How can a binder cover a greasy surface that is interrupted by charges and backbone groups needing polar partners? This is the problem posed by a site on the N-6 DNA methylase of Intestinibacter sp., approached here with a nanobody. All structures are predictions, and every effect comes from comparing computed interfaces, with nothing measured.

Target sequence: MKLSEEVKNKIIEILDSQEFKSNLYEGLTEEKRKELGQFYTPGKLCIQMIEKFDCDSLSNKNILDPTCGSGNLLIACLIAGADSDKLFGNEYDSIAVDLCRKRLNRCCDILNKPHIKDYQIHQGNALGKWCLTDFSEEYLTKFDPQYIDDENYINNKQKQVSLF

Starting nanobody: QVQLQESGGGLVQAGGSLRLSCAASGNILSLNIMGWYRQAPGKEREFVAGINRGGSANYADSVKGRFTISRDNAKNTVYLQMNSLKPEDTAVYYCAVINIKVGGLIITQIYWGQGTQVTVSS

This is the structural model for those sequences.
């Protein structure tokens, strides 16, 4: 899909802002900040990842990041017009999960959108059983893990990040 | 842009069987899940069963062992064989097709049928 220049500029502005890069990490150890920063997806990469999808809009679509980290790609989707009640993430690191919820909700405030529910950002291992059983949300589909090869997904996502 | 037509609902006595069918047409992606959901009066819509193109199926605990989902990929048709029906299975049953796109994200679009009534009398 093609994002407007206005939307692309807003994604970059919000994700590169002091609030979204540093202030939400307050109270973390230096080691933990460095660890989370290794997986910080730049706004330009988030735009490229979204534009690779062959769809006209992110509205009325369920969107899952199965390795969401602190939520940059989900935040970019929200700015690009995704519905806040249809964004989902999975992350193993409990601190990243908490940051993802807080950062998404702060972005919801900026965009005047409803806050997400805590269950939309799941703490756990990769998609398997979590995707099949742990959501009661009307719009959430159950994923069959055999269509989502965690190894191929992780390798592809890491390759995209490394180009930046 | 996906159209769904359910059939096979009706009235049946407890312990009986029904077979639901749903034909799908339109822009169905190569990566998709077909499934069934149900909604009883005064309750939220709930997952019943889902099946991928390879035939791997998943079931809600309440229907395991009694219901069997299957699909015909050539016809884009999904079936639900419902055996040993109970009054608590009474609901409107909705066919669903979930189109899936995979990349840096997983993006899904769910399409719903209009529903078919299943009534199980005691």
């Amino acid at each position: 899909m093609k994002l407007s220049e206005e939307v692309k500029n807003k994604i970059i502005e919000i994700l590169d802002s002091q609030e979204f890069k540093s202030n939400l990490y307050e109270g973390l150890t230096e080691e933990k900040r460095k660890e989370l920063g290794q997986f910080y997806t730049p706004g330009k990469l988030c735009i490229q990842m979204i534009e690779k999808f062959d769809c006209d809009s992110l509205s009325n679509k369920n969107i899952l990041d199965p390795t969401c980290g602190s939520g940059n790609l989900l935040i970019a989707c929200l700015i690009a017009g995704a519905d806040s009640d249809k964004l989902f993430g999975n992350e193993y690191d409990s601190i990243a999960v908490d940051l993802c919820r807080k950062r998404l909700n702060r972005c919801c405030d900026i965009l005047n959108k409803p806050h997400i529910k805590d269950y939309q950002i799941h703490q756990g291992n990769a998609l398997g059983k979590w995707c099949l059983t742990d959501f009661s949300e009307e719009y959430l589909t159950k994923f069959d893990p055999q269509y989502i090869d965690d190894e191929n997904y992780i390798n592809n996502k890491q390759k995209q990040v490394s180009l930046f | 842009q996906v159209q769904l037509q359910e059939s096979g609902g009706g009235l049946v006595q407890a312990g009986g069987s029904l077979r639901l069918s749903c034909a799908a047409s339109g822009n169905i992606l190569s990566l998709n899940i077909m499934g069934w959901y149900r909604q009883a009066p005064g309750k939220e819509r709930e997952f019943v069963a889902g099946i991928n193109r390879g035939g791997s199926a998943n079931y809600a605990d309440s229907v395991k062992g009694r219901f069997t989902i299957s699909r015909d990929n050539a016809k884009n048709t999904v079936y639900l064989q419902m055996n040993s029906l109970k009054p608590e299975d009474t609901a409107v049953y909705y066919c669903a097709v979930i189109n899936i796109k995979v990349g840096g994200l997983i993006i899904t679009q769910i399409y719903w049928g209009q529903g078919t009534q299943v009534t199980v009398s005691s």

Residues are numbered sequentially along each chain, without an antibody numbering scheme. The nanobody initially engages through its CDR3 loop: Ile106 and Thr108 form backbone hydrogen bonds with a target strand at Leu64 and Asn62, while Lys101, Leu105 and Ile107 gather around target Phe53.

## Position 57

What does A57T do in CDR2, where the alanine has no stable target contact? The calculation is indifferent. Threonine finds no partner either, and the starting design stays.

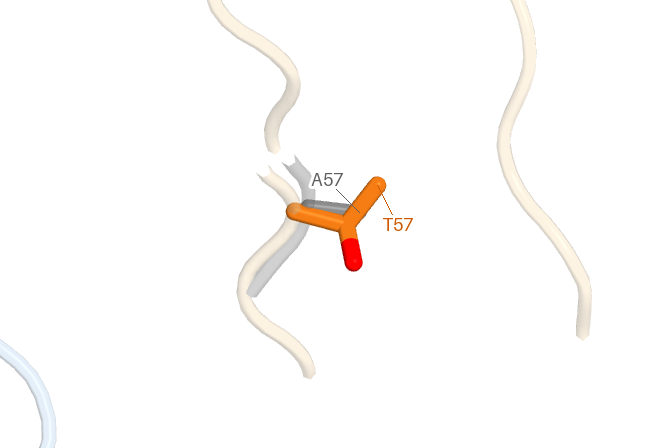
A57T, with no target residue close enough to draw; close-ups show the old side chain in gray, the new in orange and target residues in blue. The close-ups each come from a single predicted structure, whose polar contacts are dashed; a bond that most other predictions lack is treated as absent in the text.

## Position 53

Does R53M matter, given that this CDR2 arginine makes no lasting contact? It is predicted to be harmless but is not adopted. The pose shifts, yet methionine also stays unengaged.

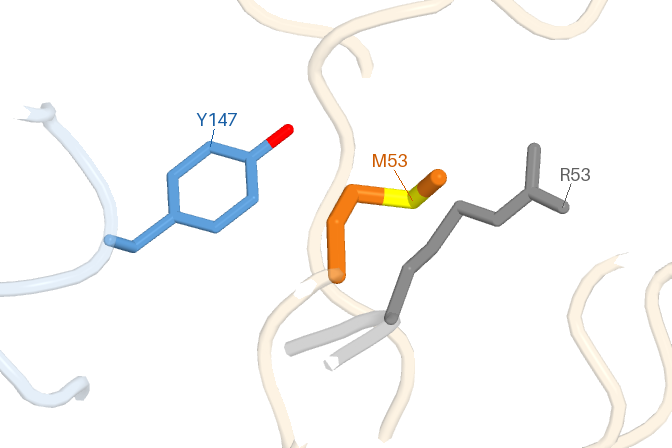
R53M, with target Tyr147.

## Position 110

What follows from I110T, at a CDR3 isoleucine with no steady hold on the target? It is predicted to improve binding and is carried forward. Threonine is smaller and more polar but makes no steady contact either, so the contacts leave the gain unexplained.

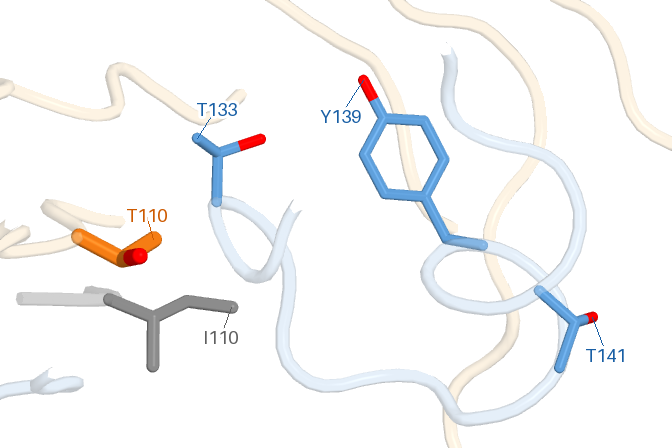
I110T, with target Thr133, Tyr139 and Thr141.

## Position 98

How does the same exchange, I98T, fare at another unengaged CDR3 isoleucine? It computes as level with the best design so far and is left behind. Threonine grazes target Lys142, while the pose shifts and binder Asn52 loses its packing against target Tyr147.

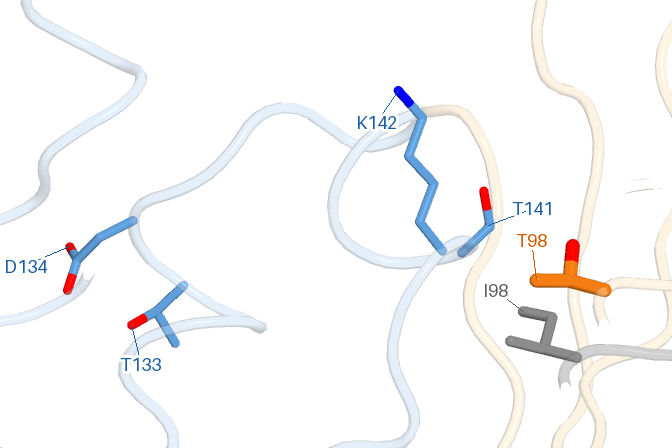
I98T, with target Thr133, Asp134, Thr141 and Lys142.

## Position 33

Binder Ile33, in CDR1, just brushes target Tyr147, so what does I33F change? The predicted effect is neutral, and isoleucine stays. The larger ring does rest against Tyr147, showing that added contact need not bring an advantage.

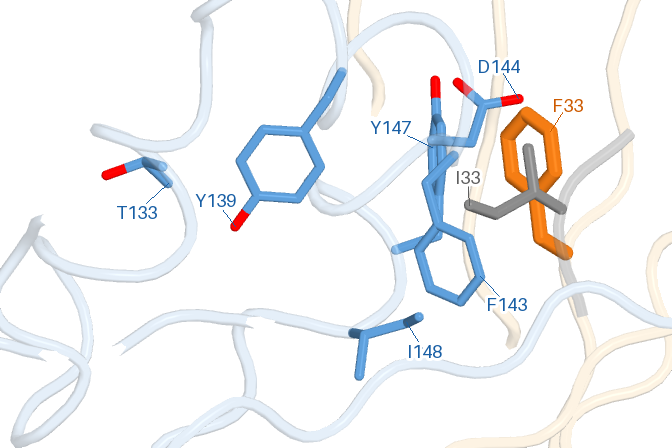
I33F, with nearby target residues including Phe143, Tyr147 and Ile148.

## Position 53 again

What about R53K, with the arginine now lightly touching target Asp149? The calculation has no preference, so arginine remains. Lysine keeps the charge but has no stable contact in a shifted pose, suggesting that the touch matters little.

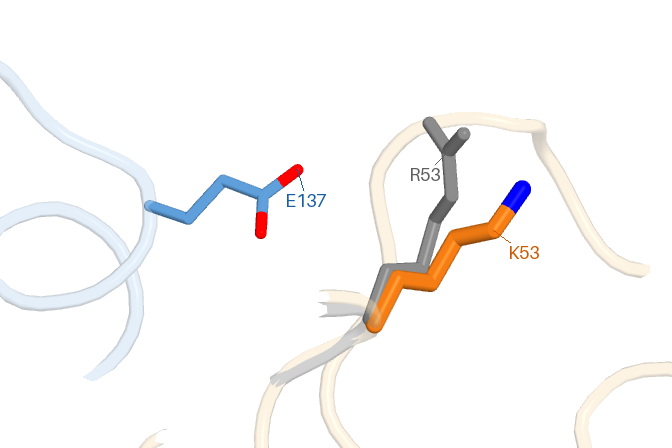
R53K, with the old binder laid onto the new pose and target Glu137 drawn.

## Position 104

What happens with G104I, where a CDR3 glycine skims target Met49, Phe53, Asp65, Leu73, Lys157 and Gln160? The candidate is predicted to bind about as well and is set aside. Isoleucine packs against target Met49, Lys157 and Gln160, and its backbone hydrogen-bonds to Tyr153. However, the pose shifts, parting binder Asn52 from target Tyr147 and binder Lys101 from target Phe53. Gains and losses may cancel.

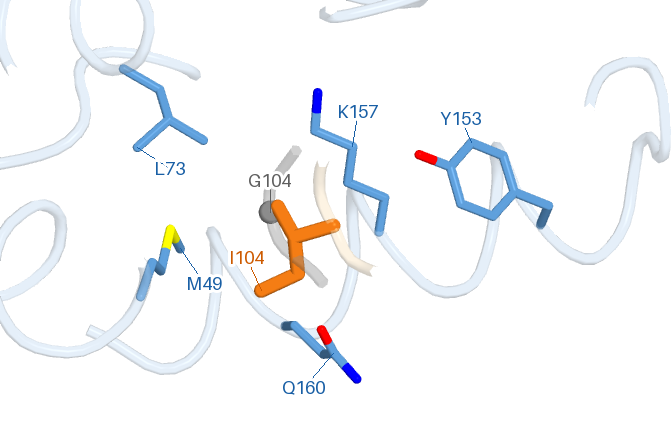
G104I, with target Met49, Leu73, Tyr153, Lys157 and Gln160.

## Position 101

How does K101L fare, when this CDR3 lysine lies against target Phe53 and hydrogen-bonds to the backbone of Asp54? The calculation favors it, and it joins I110T. Leucine gives up the hydrogen bond but contacts both Phe53 and Cys55 of the target. A nonpolar side chain probably suits this patch because it covers it without bringing a charge out of water.

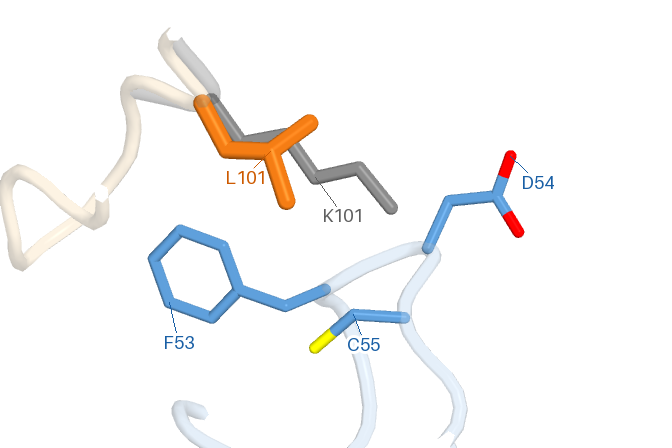
K101L, with target Phe53, Asp54 and Cys55.

## Position 104 again

And G104R, now that the glycine's backbone hydrogen-bonds to target Gln160? This substitution is predicted to be helpful and is kept. Arginine packs against target Met49 and Leu73, forms a salt bridge with Asp65, and hydrogen-bonds to Thr67, including its backbone. Binder Leu31 also gains contact with target Tyr153. Since isoleucine brought no net benefit in an earlier design, the likely advantage is a long side chain that crosses nonpolar surface and ends in a charge matched to Asp65.

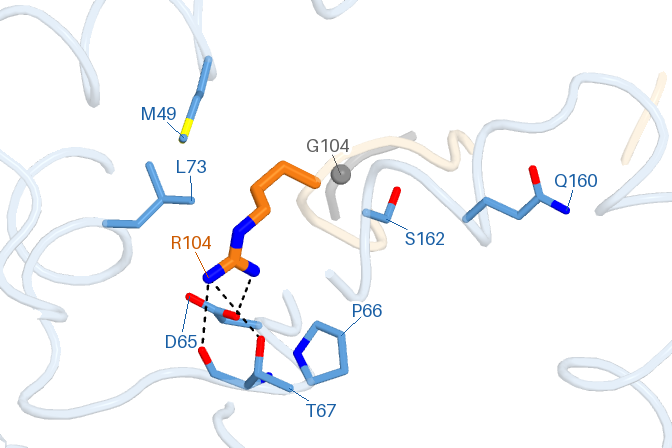
G104R, with target residues including Met49, Asp65, Thr67 and Leu73.

## Position 57 again

Does A57T behave differently in this updated design, where the alanine still lacks a partner? Again the calculation registers no real change, and alanine stays. Threonine remains unengaged. Elsewhere, binder Arg104 and Ile106 pick up target Phe164 and Tyr153 respectively, while binder Leu31 loses Tyr153.

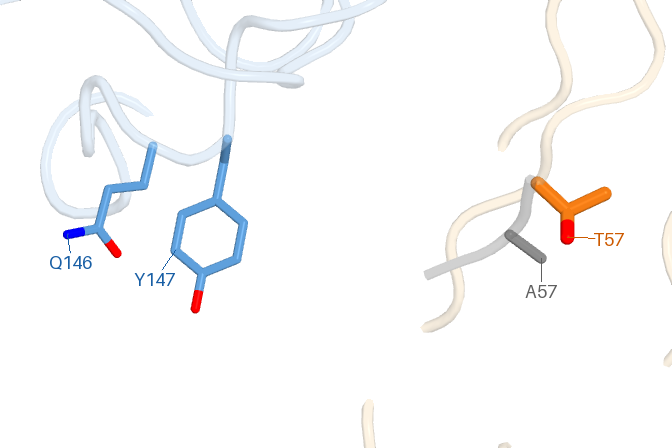
A57T, with target Gln146 and Tyr147.

## Position 29

What comes of L29T, at a CDR1 leucine with no consistent contact? It is predicted to be harmless, without earning a place. Threonine is similarly idle. Binder Leu31 and Asn52 let go of target Tyr153 and Tyr147, which suggests that those contacts are dispensable.

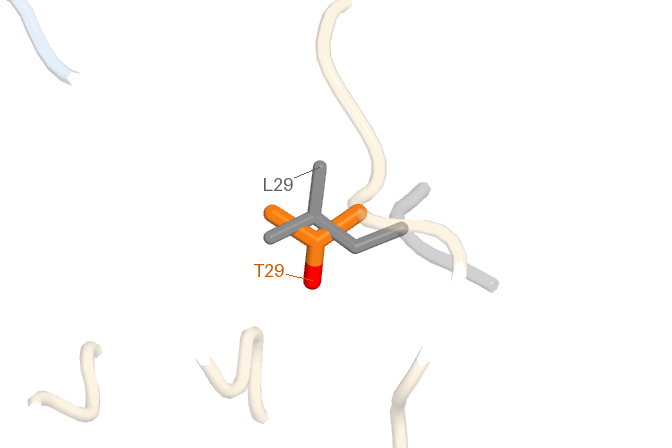
L29T, with no target residue close enough to draw.

## Position 52

What does N52G do to the CDR2 asparagine resting on target Tyr147? Predicted binding is about unchanged, and the best design so far stands. The pose shifts and glycine only grazes target Asp149, so the asparagine's packing appears to contribute little.

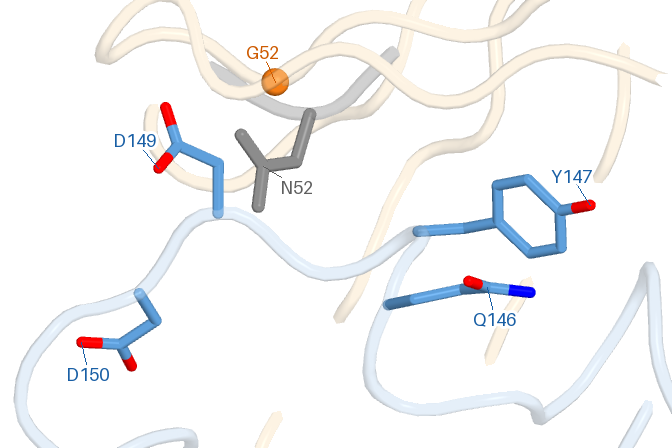
N52G, with target Gln146, Tyr147, Asp149 and Asp150.

## Position 106

What is the effect of I106S, where the CDR3 isoleucine pairs its backbone with target Leu64 and packs against Leu64 and Phe143? It is predicted to impair binding severely and is rejected. Serine retains the backbone hydrogen bond but loses the packing. The pose shifts, and binder Leu31 and Asn52 lose their target tyrosines. A small polar side chain probably cannot fill this hydrophobic space, and backbone pairing alone seems insufficient.

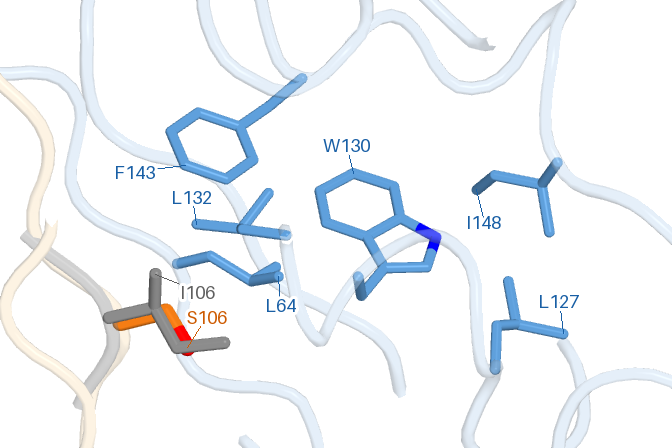
I106S, with target residues including Leu64, Trp130, Phe143 and Ile148.

## Position 105

What does L105D do to the CDR3 leucine nestled among target Phe53, Ile63, Asp65 and Leu73? The calculation strongly disfavors it, so leucine stays. The candidate cannot be placed reliably on the target, leaving its contacts unknown. Plausibly, aspartate would bury a charge among greasy residues while repelling Asp65.

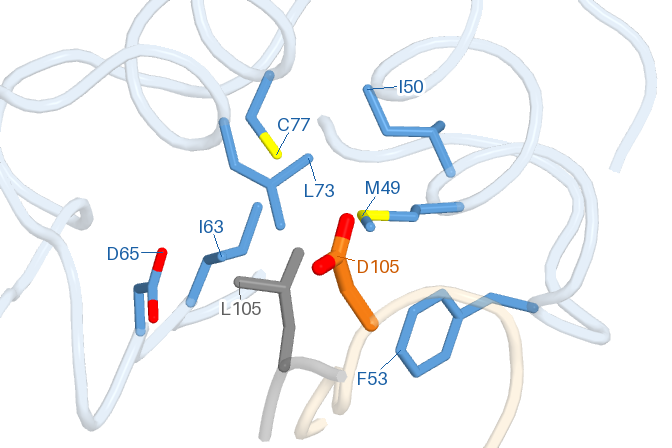
L105D, laid onto the earlier design's pose, with target residues including Phe53, Ile63, Asp65 and Leu73.

## Position 54

What does G54Y bring to a CDR2 glycine with no stable partner? The computed result is a tie, and glycine remains. Tyrosine reaches target Asp144 in a shifted pose, apparently without net benefit.

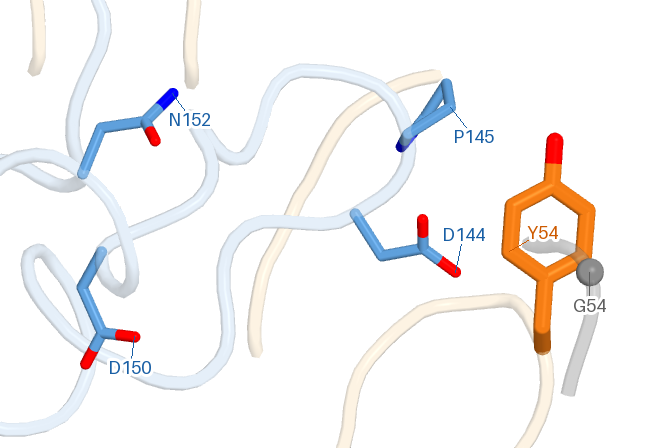
G54Y, with target Asp144, Pro145, Asp150 and Asn152.

## The design and the target's preferences

The best design overall combines I110T, K101L and G104R. It is predicted to bind far better than the starting nanobody, though confidence in its modelled interface is only moderate.

Final nanobody: QVQLQESGGGLVQAGGSLRLSCAASGNILSLNIMGWYRQAPGKEREFVAGINRGGSANYADSVKGRFTISRDNAKNTVYLQMNSLKPEDTAVYYCAVINILVGRLIITQTYWGQGTQVTVSS

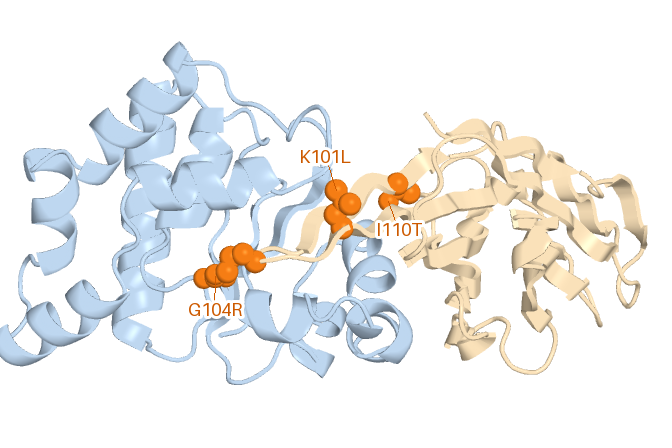
The final complex, with the target in pale blue, the binder in pale orange and side chains that differ from the start as orange spheres.

The predictions favor an interface carried by CDR3, with backbone hydrogen bonds from binder positions 106 and 108 to the target strand. They favor hydrophobic side chains at 101, 105 and 106: leucine against target Phe53 and Cys55, leucine among Phe53, Ile63 and Leu73, and isoleucine against Leu64 and Phe143. Binder Ile107 adds packing, though it is never varied. At binder position 104, they prefer arginine reaching target Asp65 and Thr67, and at 110 threonine, for reasons that remain unclear.

The CDR1 and CDR2 substitutions tried make little predicted difference, even when they add contact. What the calculation most clearly advises against is a negative charge at binder position 105 or a small polar side chain at 106.